The target is a DUF4830 domain-containing protein from Paenibacillus, with this sequence: MKTGRAALLIFLLLAACNGSGEVQVPREHSLAKSYLEDKGYRVLSYEGEVQSYELTKDVLKKLPGKIVWGLQSVDPDRYLGKMIRVQKFVVKGHPLSKGKVDVYVYENEGEPFGGTSFPQDQYGSAGSGWSLDGKTLEEVHSVSFPDWREAWQEKYGS

The starting design is a helical minibinder of 68 residues: MTDAQARRLLELVAERLEEGKEKQDKPFAEHQIKTIRRALDSDDPEARRALVEFYKEDFPDLYEEVMG

The predicted pose of the binder on its target:
Amino acid sequence: MKTGRAALLIFLLLAACNGSGEVQVPREHSLAKSYLEDKGYRVLSYEGEVQSYELTKDVLKKLPGKIVWGLQSVDPDRYLGKMIRVQKFVVKGHPLSKGKVDVYVYENEGEPFGGTSFPQDQYGSAGSGWSLDGKTLEEVHSVSFPDWREAWQEKYGS
Amino acid sequence: MTDAQARRLLELVAERLEEGKEKQDKPFAEHQIKTIRRALDSDDPEARRALVEFYKEDFPDLYEEVMG
Repeated sequence: MKTGRAALLIFLLLAACNGSGEVQVPREHSLAKSYLEDKGYRVLSYEGEVQSYELTKDVLKKLPGKIVWGLQSVDPDRYLGKMIRVQKFVVKGHPLSKGKVDVYVYENEGEPFGGTSFPQDQYGSAGSGWSLDGKTLEEVHSVSFPDWREAWQEKYGS
Repeated sequence: MTDAQARRLLELVAERLEEGKEKQDKPFAEHQIKTIRRALDSDDPEARRALVEFYKEDFPDLYEEVMG
């Protein structure tokens, strides 16, 4: 009916009157957006699911996985054998930069548990990489990198 | 380790990371590759040495190849 198409046009006018739309996130990943907002981040865009994999001990033994999982506050053993899905967002209000920061939210069954951050305007130092909260591995664990590496190798390296 | 050896190790590490990146944690692998490339393109040998210290124990086969 032409009236129904006119209602659609009215909807478009309301969106235009508001001046901007909400960042659209598929419903199954809506918790990832809320997770970032709860940290105080302003979400500028959702860039999609950039990776999906099963967590294995092999992932934990090798780069890049050992560093990625070392950055997380959760025990990786909780997720062995489970599917990890990674959602990319761009944010502001992140501790790593006054500008834009790429963040990667790690989820299992739609539940976010952590992730990583990469400021768009910074060249990282050697071995650099940051948790979702903007912490280095040494900051997360309050130990030196060699000491952390030794403990990780003892737990996962065989 | 000479700077030439450090460059060679970092080139080999970047190749290994490139080969494996599609399997898991691709954005992090791409960040590592980008960091290595920036260090290789720089005039800063200390940046390259710092990266060697980070990578050498995770790639002992590559380290042995470069060092002879």

All the structures and outcomes described here come from computation, and none from experiment.

The site on the target includes a helical stretch carrying Pro64, Lys66, Ile67 and Val68, with Leu63 just before it. Strands contribute Gln51, Tyr53, Tyr106 and Phe118, a loop runs from Tyr123 to Trp130, and another helix supplies Phe145 and Arg149. The binder meets this surface mainly with its second and third helices and the loop leading into the second. Each round makes one or two mutations in the running best, which at first is the starting design.

The first round puts leucine in place of Gln24, a binder loop residue that rests against the target's Tyr53 and Val59. With this mutation, the predicted affinity of the binder for the target falls. Leucine touches the same residues, so the contacts do not explain the loss. Gln24 stays.

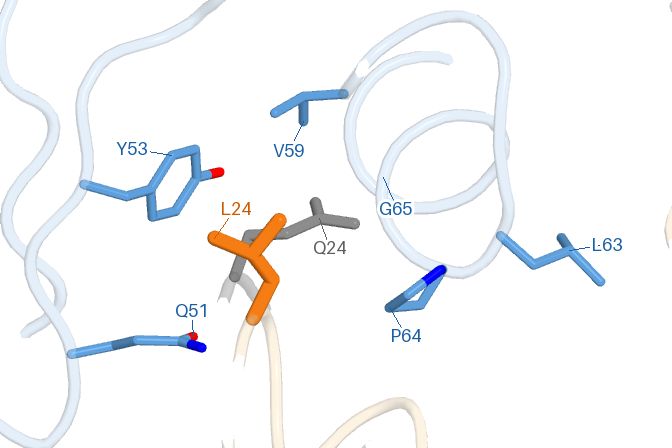
Leucine (orange) in place of the binder's Gln24 (gray), with target residues in blue, including Tyr53 and Val59. Here and below, any dashes link polar atoms that lie close in one sampled model; some don't hold up in repeat predictions, and the text doesn't count them.

Next comes methionine in place of Phe28, on the binder's second helix. The phenylalanine lies among the target's Pro64, Ile67, Val68, Leu71, Thr116, Phe118 and Gly129. Incorporating methionine is predicted to boost affinity. It keeps the contacts with target Pro64, Ile67, Val68 and Phe118 and adds Ser128, while elsewhere binder Asp58 loses its salt bridge to target Arg149. A flexible hydrophobic chain may fit this largely nonpolar pocket more comfortably than a rigid ring. Met28 is carried forward.

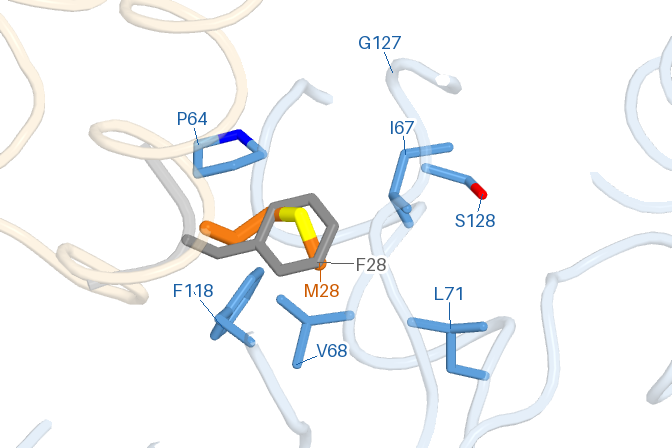
Methionine in place of binder Phe28, among target Pro64, Ile67, Val68 and Phe118.

Round three tries leucine in place of Asp58, which sits on the binder's third helix, touching target Leu63 and forming a salt bridge with target Lys66. Given this mutation, binding is expected to be greatly diminished. Leucine still reaches Leu63 but cannot pair with the lysine. Since the two side chains are similar in shape, the missing charge is the likely cause. Asp58 is retained.

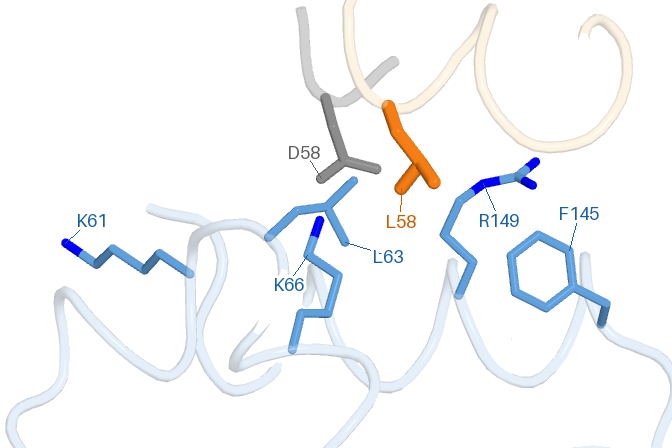
Leucine in place of binder Asp58, with target Leu63, Lys66 and Arg149.

Back on the binder's second helix, methionine goes in place of Gln32, which hydrogen bonds to the backbone of target Gly127. This variant is modelled as a stronger binder than the running best. Methionine trades that bond for contact with target Pro64 and Ile67, and the binder's His31 and Thr35 now reach target Gly124. Covering more of the hydrophobic patch beside binder Met28 is plausibly worth more than the polar contact. Met32 joins the running best.

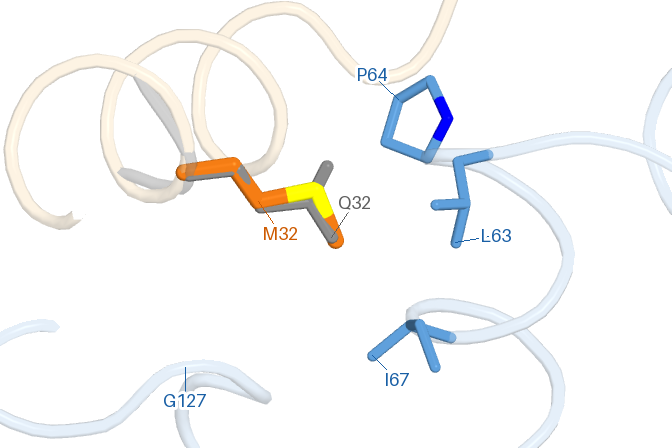
Methionine in place of binder Gln32, with target Pro64, Ile67 and Gly127.

Round five puts isoleucine in place of Phe54, on the binder's third helix. The ring lies against target Ile67, Gly127, Ser128 and Phe145, and its backbone bonds to target Arg149. The prediction is a binder likely looser than the running best. Isoleucine keeps the backbone bond, but its side chain meets only Phe145, so it seems too short to span this part of the site. Phe54 remains.

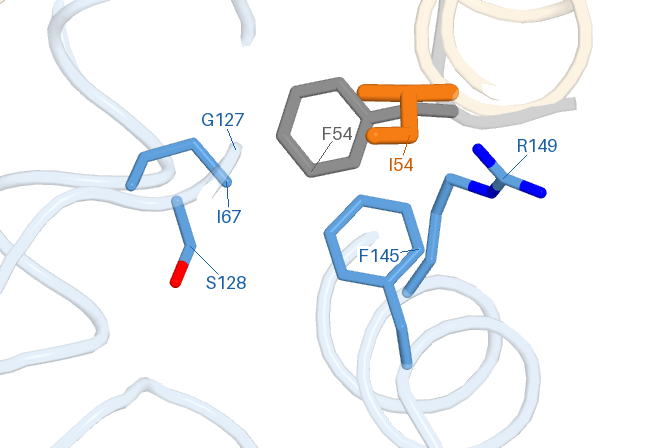
Isoleucine in place of binder Phe54, with target Ile67, Gly127, Ser128 and Phe145.

Two binder mutations then arrive together: aspartate in place of Met28 and tryptophan in place of Asp58. The methionine fills the pocket around target Ile67, Val68 and Phe118, and Asp58 pairs with target Lys66. With both mutations, computed affinity falls sharply. The binder shifts on the target. Its Asp28 hydrogen bonds to target Tyr106 and Thr116 but leaves Pro64 and Ile67, while its Trp58 spreads as far as target Trp148 with no salt bridge. Burying a charge and breaking an ion pair could each be costly, and this round cannot separate them. Neither mutation is kept.

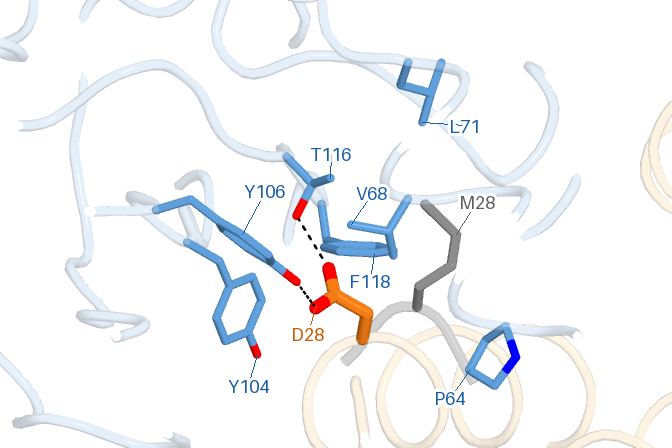
Aspartate in place of binder Met28, with target Val68, Tyr106, Thr116 and Phe118.

Round seven combines methionine in place of Asp25 with phenylalanine in place of His31. In the binder's loop, Asp25 hydrogen bonds to target Tyr53 and Tyr106 and has a backbone bond with Gln51. On its second helix, His31 touches target Phe118 and bonds to the backbone of Ala126 and Gly129. Incorporating the pair is predicted to leave affinity about the same. All those hydrogen bonds disappear, but the methionine lies along target Tyr53, Pro64, Gly65 and Val68, and the phenylalanine against target Phe118, Gly129 and Trp130. Nonpolar contact may make up the difference. The running best is unchanged.

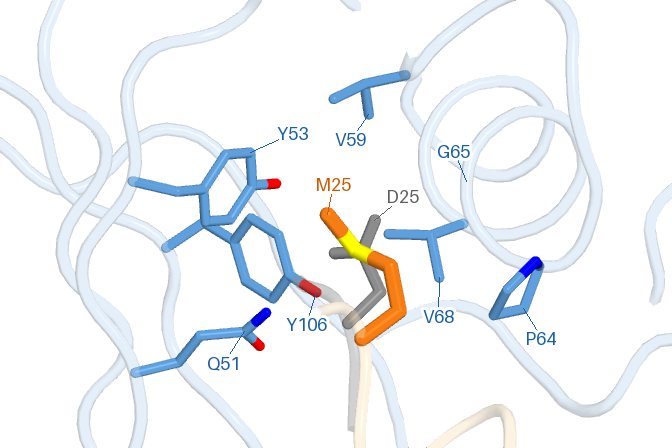
Methionine in place of binder Asp25, with target Tyr53, Pro64, Gly65 and Val68.

The following round puts tryptophan in place of Asp25, the binder's partner for target Tyr53 and Tyr106. Given tryptophan here, the model expects much poorer binding. The ring touches a broad surface, from target Gln51 to Val68, but makes none of the aspartate's hydrogen bonds. Binder Gln24 also comes away from target Tyr53 and Val59, and binder Lys26 loses its backbone bond with target Gln51. So much bulk probably unseats the loop, and the mutation is dropped.

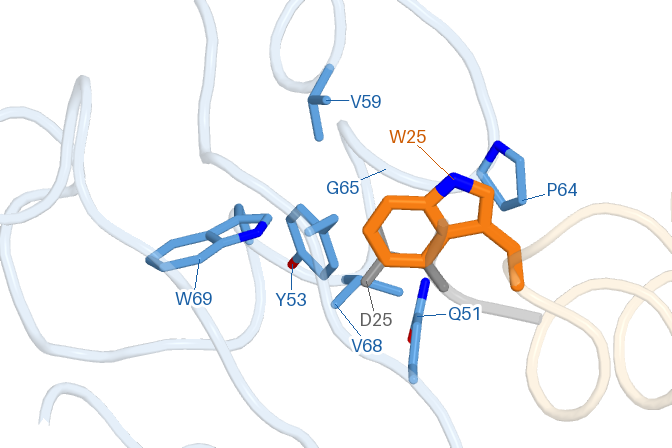
Tryptophan in place of binder Asp25, with target Gln51, Tyr53, Val59 and Val68.

Round nine brings glutamine in place of Asp25, again facing the target's two tyrosines, and phenylalanine in place of Tyr55, which meets target Leu63 from the binder's third helix. The variant is predicted to be about as effective a binder as the running best. Glutamine preserves the aspartate's hydrogen bonds, and phenylalanine stays on Leu63. This suggests that neither the charge at binder position 25 nor the hydroxyl at 55 is essential. The pair is not adopted.

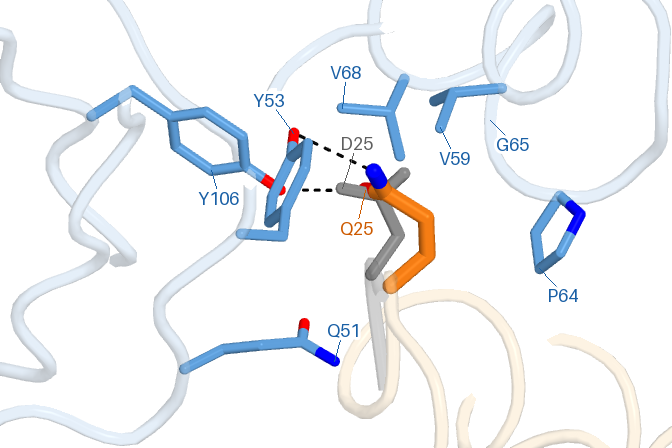
Glutamine in place of binder Asp25, with target Gln51, Tyr53 and Tyr106.

Leucine in place of Gln24 now returns, along with asparagine in place of Tyr55. The binder's glutamine touches target Tyr53 and Val59, and its tyrosine touches target Leu63. The computed result is a binder likely to hold more loosely than the running best. Leucine retains only Tyr53, and asparagine merely grazes Leu63. The leucine was already unfavorable alone, so the asparagine's share of the loss is uncertain. Both are set aside.

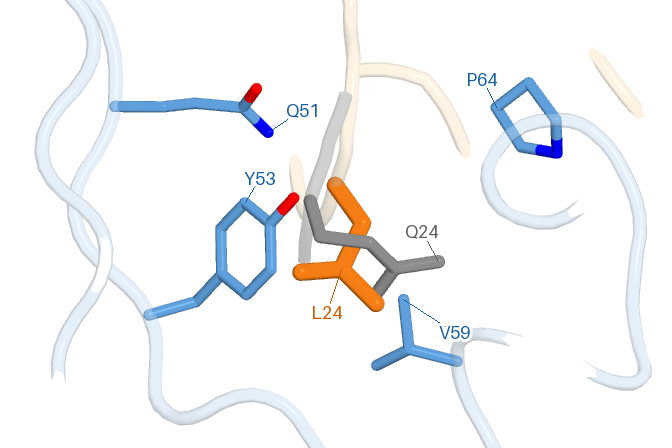
Leucine in place of binder Gln24, with target Gln51, Tyr53, Val59 and Pro64.

Round eleven has phenylalanine in place of Gln24 and tryptophan in place of Phe54. The first of these binder positions faces target Tyr53 and Val59, and the second spans target Ile67, Gly127, Ser128 and Phe145. With these mutations, predicted affinity drops. Both new rings keep the old contacts, and binder Phe24 adds target Pro64, so the contacts offer no clear reason. Touching more of the target does not ensure a gain, and the running best stands.

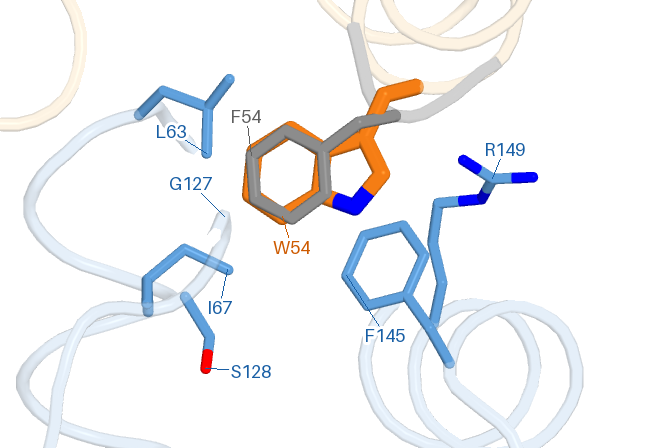
Tryptophan in place of binder Phe54, with target Ile67, Gly127, Ser128 and Phe145.

Next is valine in place of Asp25, the binder residue that bonds to target Tyr53 and Tyr106 and lies against Pro64 and Val68. Incorporating valine is expected to reduce affinity. It keeps the backbone bond with target Gln51 and touches Pro64, Gly65 and Val68, but loses both tyrosines. Methionine also lacked the tyrosine bonds yet still reached Tyr53, so a short, branched side chain may offer too little in exchange. Asp25 stays.

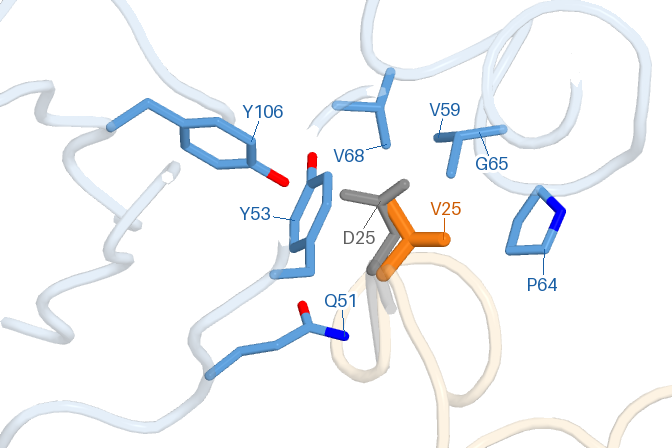
Valine in place of binder Asp25, with target Tyr53, Pro64, Val68 and Tyr106.

Round thirteen pairs serine in place of Lys21 with valine in place of Asp58. Lys21, on the binder's first helix, only brushes target Gln51, while Asp58 holds the salt bridge to target Lys66. Given the pair, modelled binding is severely diminished. Serine makes no lasting contact. Valine touches target Phe145 and has a backbone bond with Lys66, but the salt bridge is gone, and binder Tyr55 leaves target Leu63. Neither mutation is isolated here, though the result matches the earlier replacements of Asp58. Both are discarded.

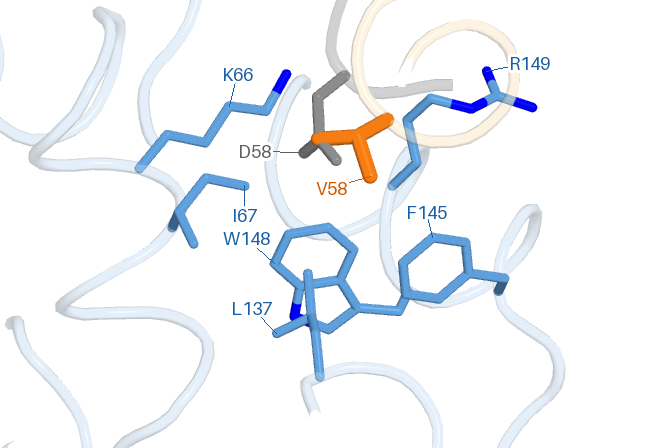
Valine in place of binder Asp58, with the earlier binder overlaid on the new pose, near target Lys66, Phe145 and Arg149.

Valine then goes in place of His31, which lies against target Phe118, Gly124, Gly129 and Trp130 and hydrogen bonds to the backbone of the target's loop. As a variant of the running best, this is predicted to bind about equally well. Valine touches target Phe118 and Tyr123 and gives up those bonds, which therefore seem to add little net benefit. Histidine, phenylalanine and valine all share the contact with Phe118. The binder keeps His31.

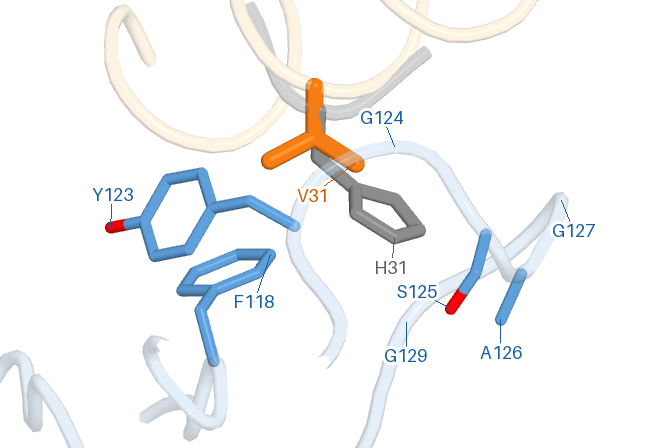
Valine in place of binder His31, with target Phe118, Tyr123, Ala126 and Gly129.

Round fifteen puts isoleucine in place of Gln24, the binder's neighbor to target Tyr53 and Val59. The prediction places this binder roughly on par with the running best, which is retained. Isoleucine touches both residues, just as leucine did in the first round. The contacts do not show why the two isomers fare differently, although they were tried in different versions of the binder.

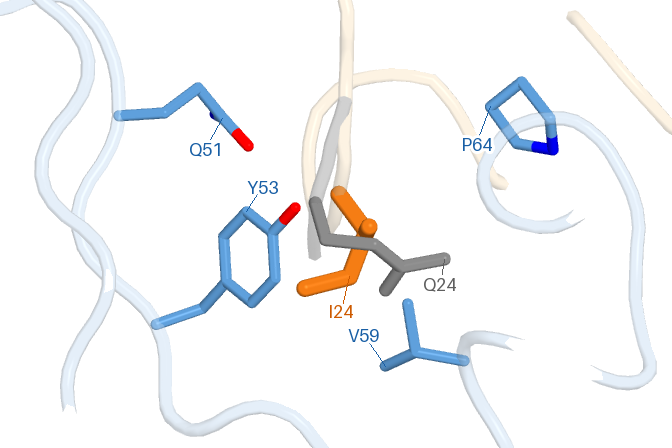
Isoleucine in place of binder Gln24, with target Tyr53 and Val59.

The next pair is phenylalanine in place of Gln24, beside target Tyr53 and Val59, and serine in place of Met28, in the pocket lined by target Pro64, Ile67, Val68 and Phe118. With the two together, expected affinity declines. The phenylalanine meets target Tyr53 and Pro64 and gains a backbone bond with Gln51. Serine reaches only Pro64, and binder Asp25 loses its hold on target Tyr53. An underfilled pocket is a plausible cause, although Phe24 may contribute. Neither is carried forward.

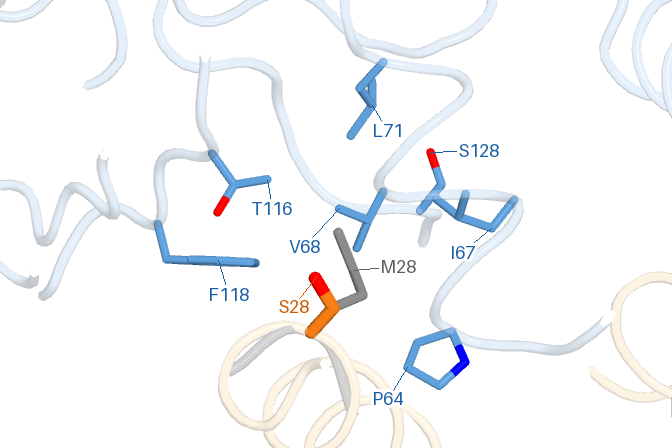
Serine in place of binder Met28, with target Pro64, Ile67, Val68 and Phe118.

Round seventeen introduces tryptophan in place of Glu57 and asparagine in place of Phe59. Glu57, on the binder's third helix, forms a salt bridge with target Arg149, and Phe59, in the loop beyond, touches target Leu63. Incorporating both is not predicted to alter affinity appreciably. Tryptophan lies against the arginine without the ion pair, and asparagine has no stable contact with the target. This salt bridge appears more dispensable than the one to target Lys66. The running best stays as it is.

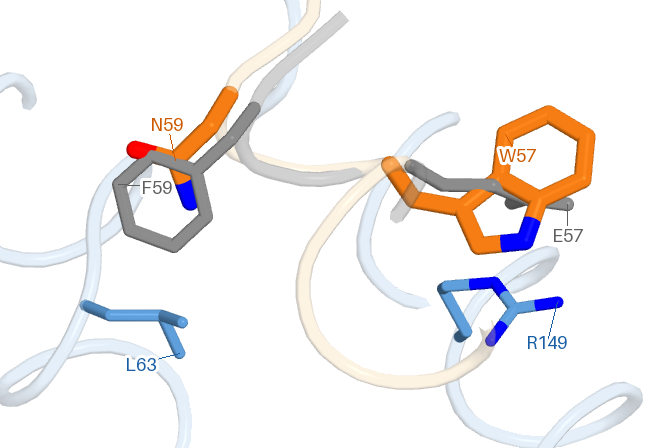
Tryptophan in place of binder Glu57 and asparagine in place of binder Phe59, with target Leu63 and Arg149.

Serine in place of Gln24 is then combined with phenylalanine in place of Tyr55. The binder's glutamine rests on target Tyr53 and Val59, and its tyrosine on target Leu63. Given these mutations, the model expects improved binding. Serine touches target Pro64 instead and makes a backbone bond with target Gln51, as does binder Glu22, while binder Asp25 gives up its own. Phenylalanine remains on Leu63. A smaller residue may let the loop settle along the target's strand, but neither mutation is tested alone, so the credit belongs to the pair. Both enter the running best.

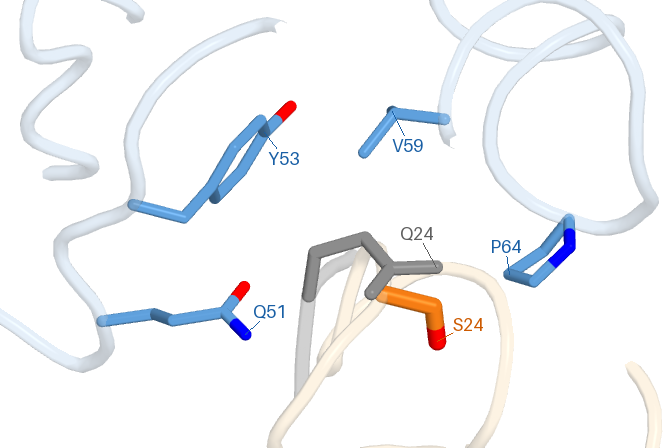
Serine in place of binder Gln24, with target Gln51, Tyr53, Val59 and Pro64.

Round nineteen puts arginine in place of Leu17 and phenylalanine in place of Met32. Leu17, on the binder's first helix, skims target Leu63 and Pro64, while Met32 sits against target Pro64 and Ile67. This variant is modelled as a far weaker binder than the running best. Arginine finds no steady partner, and the ring adds target Leu63 and Ser128. However, hydrogen bonds from the binder's loop to target Gln51 and Tyr53 are lost, and binder Phe54 leaves target Ile67. The ring may crowd its neighbors, or the arginine may disturb the binder's own packing. Neither is kept.

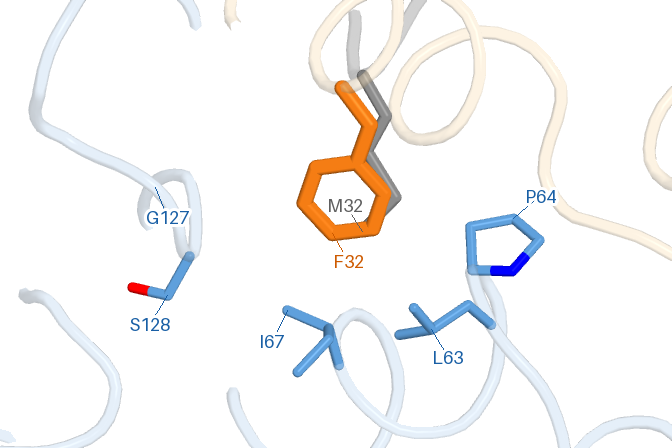
Phenylalanine in place of binder Met32, with target Leu63, Pro64, Ile67 and Ser128.

The best design overall is the one from round eighteen, with serine in place of Gln24, methionine in place of both Phe28 and Gln32, and phenylalanine in place of Tyr55. It is predicted to bind far better than the starting design, and its interface is modelled with confidence.

Its sequence is: MTDAQARRLLELVAERLEEGKEKSDKPMAEHMIKTIRRALDSDDPEARRALVEFFKEDFPDLYEEVMG

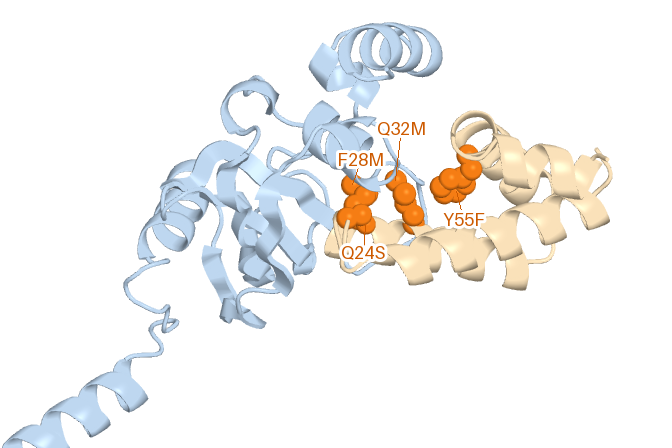
The final complex, with the target in pale blue, the binder in pale orange and the side chains that differ from the start as orange spheres.

Against this target, the predictions favor flexible hydrophobic side chains over the patch formed by its Pro64, Ile67, Val68 and Phe118. Methionine helps at both binder positions 28 and 32, whereas paired mutations that include aspartate or serine at 28, or phenylalanine at 32, fare worse. On the binder's third helix, they favor phenylalanine at 54, an aromatic ring at 55 against target Leu63, and especially aspartate at 58 opposite target Lys66. Every variant lacking that aspartate suffers a large predicted loss.

In the binder's loop, the predictions favor backbone bonding to target Gln51, with serine at 24, at least alongside Phe55. Position 25 does well with a moderately sized side chain that reaches target Tyr53: aspartate serves, and glutamine and methionine are tolerated in the pairs tried. Binder positions 31, 57 and 59 appear more forgiving. The choices to avoid are leucine at 24, valine or tryptophan at 25, isoleucine at 54 and, most consistently, a nonpolar residue at 58.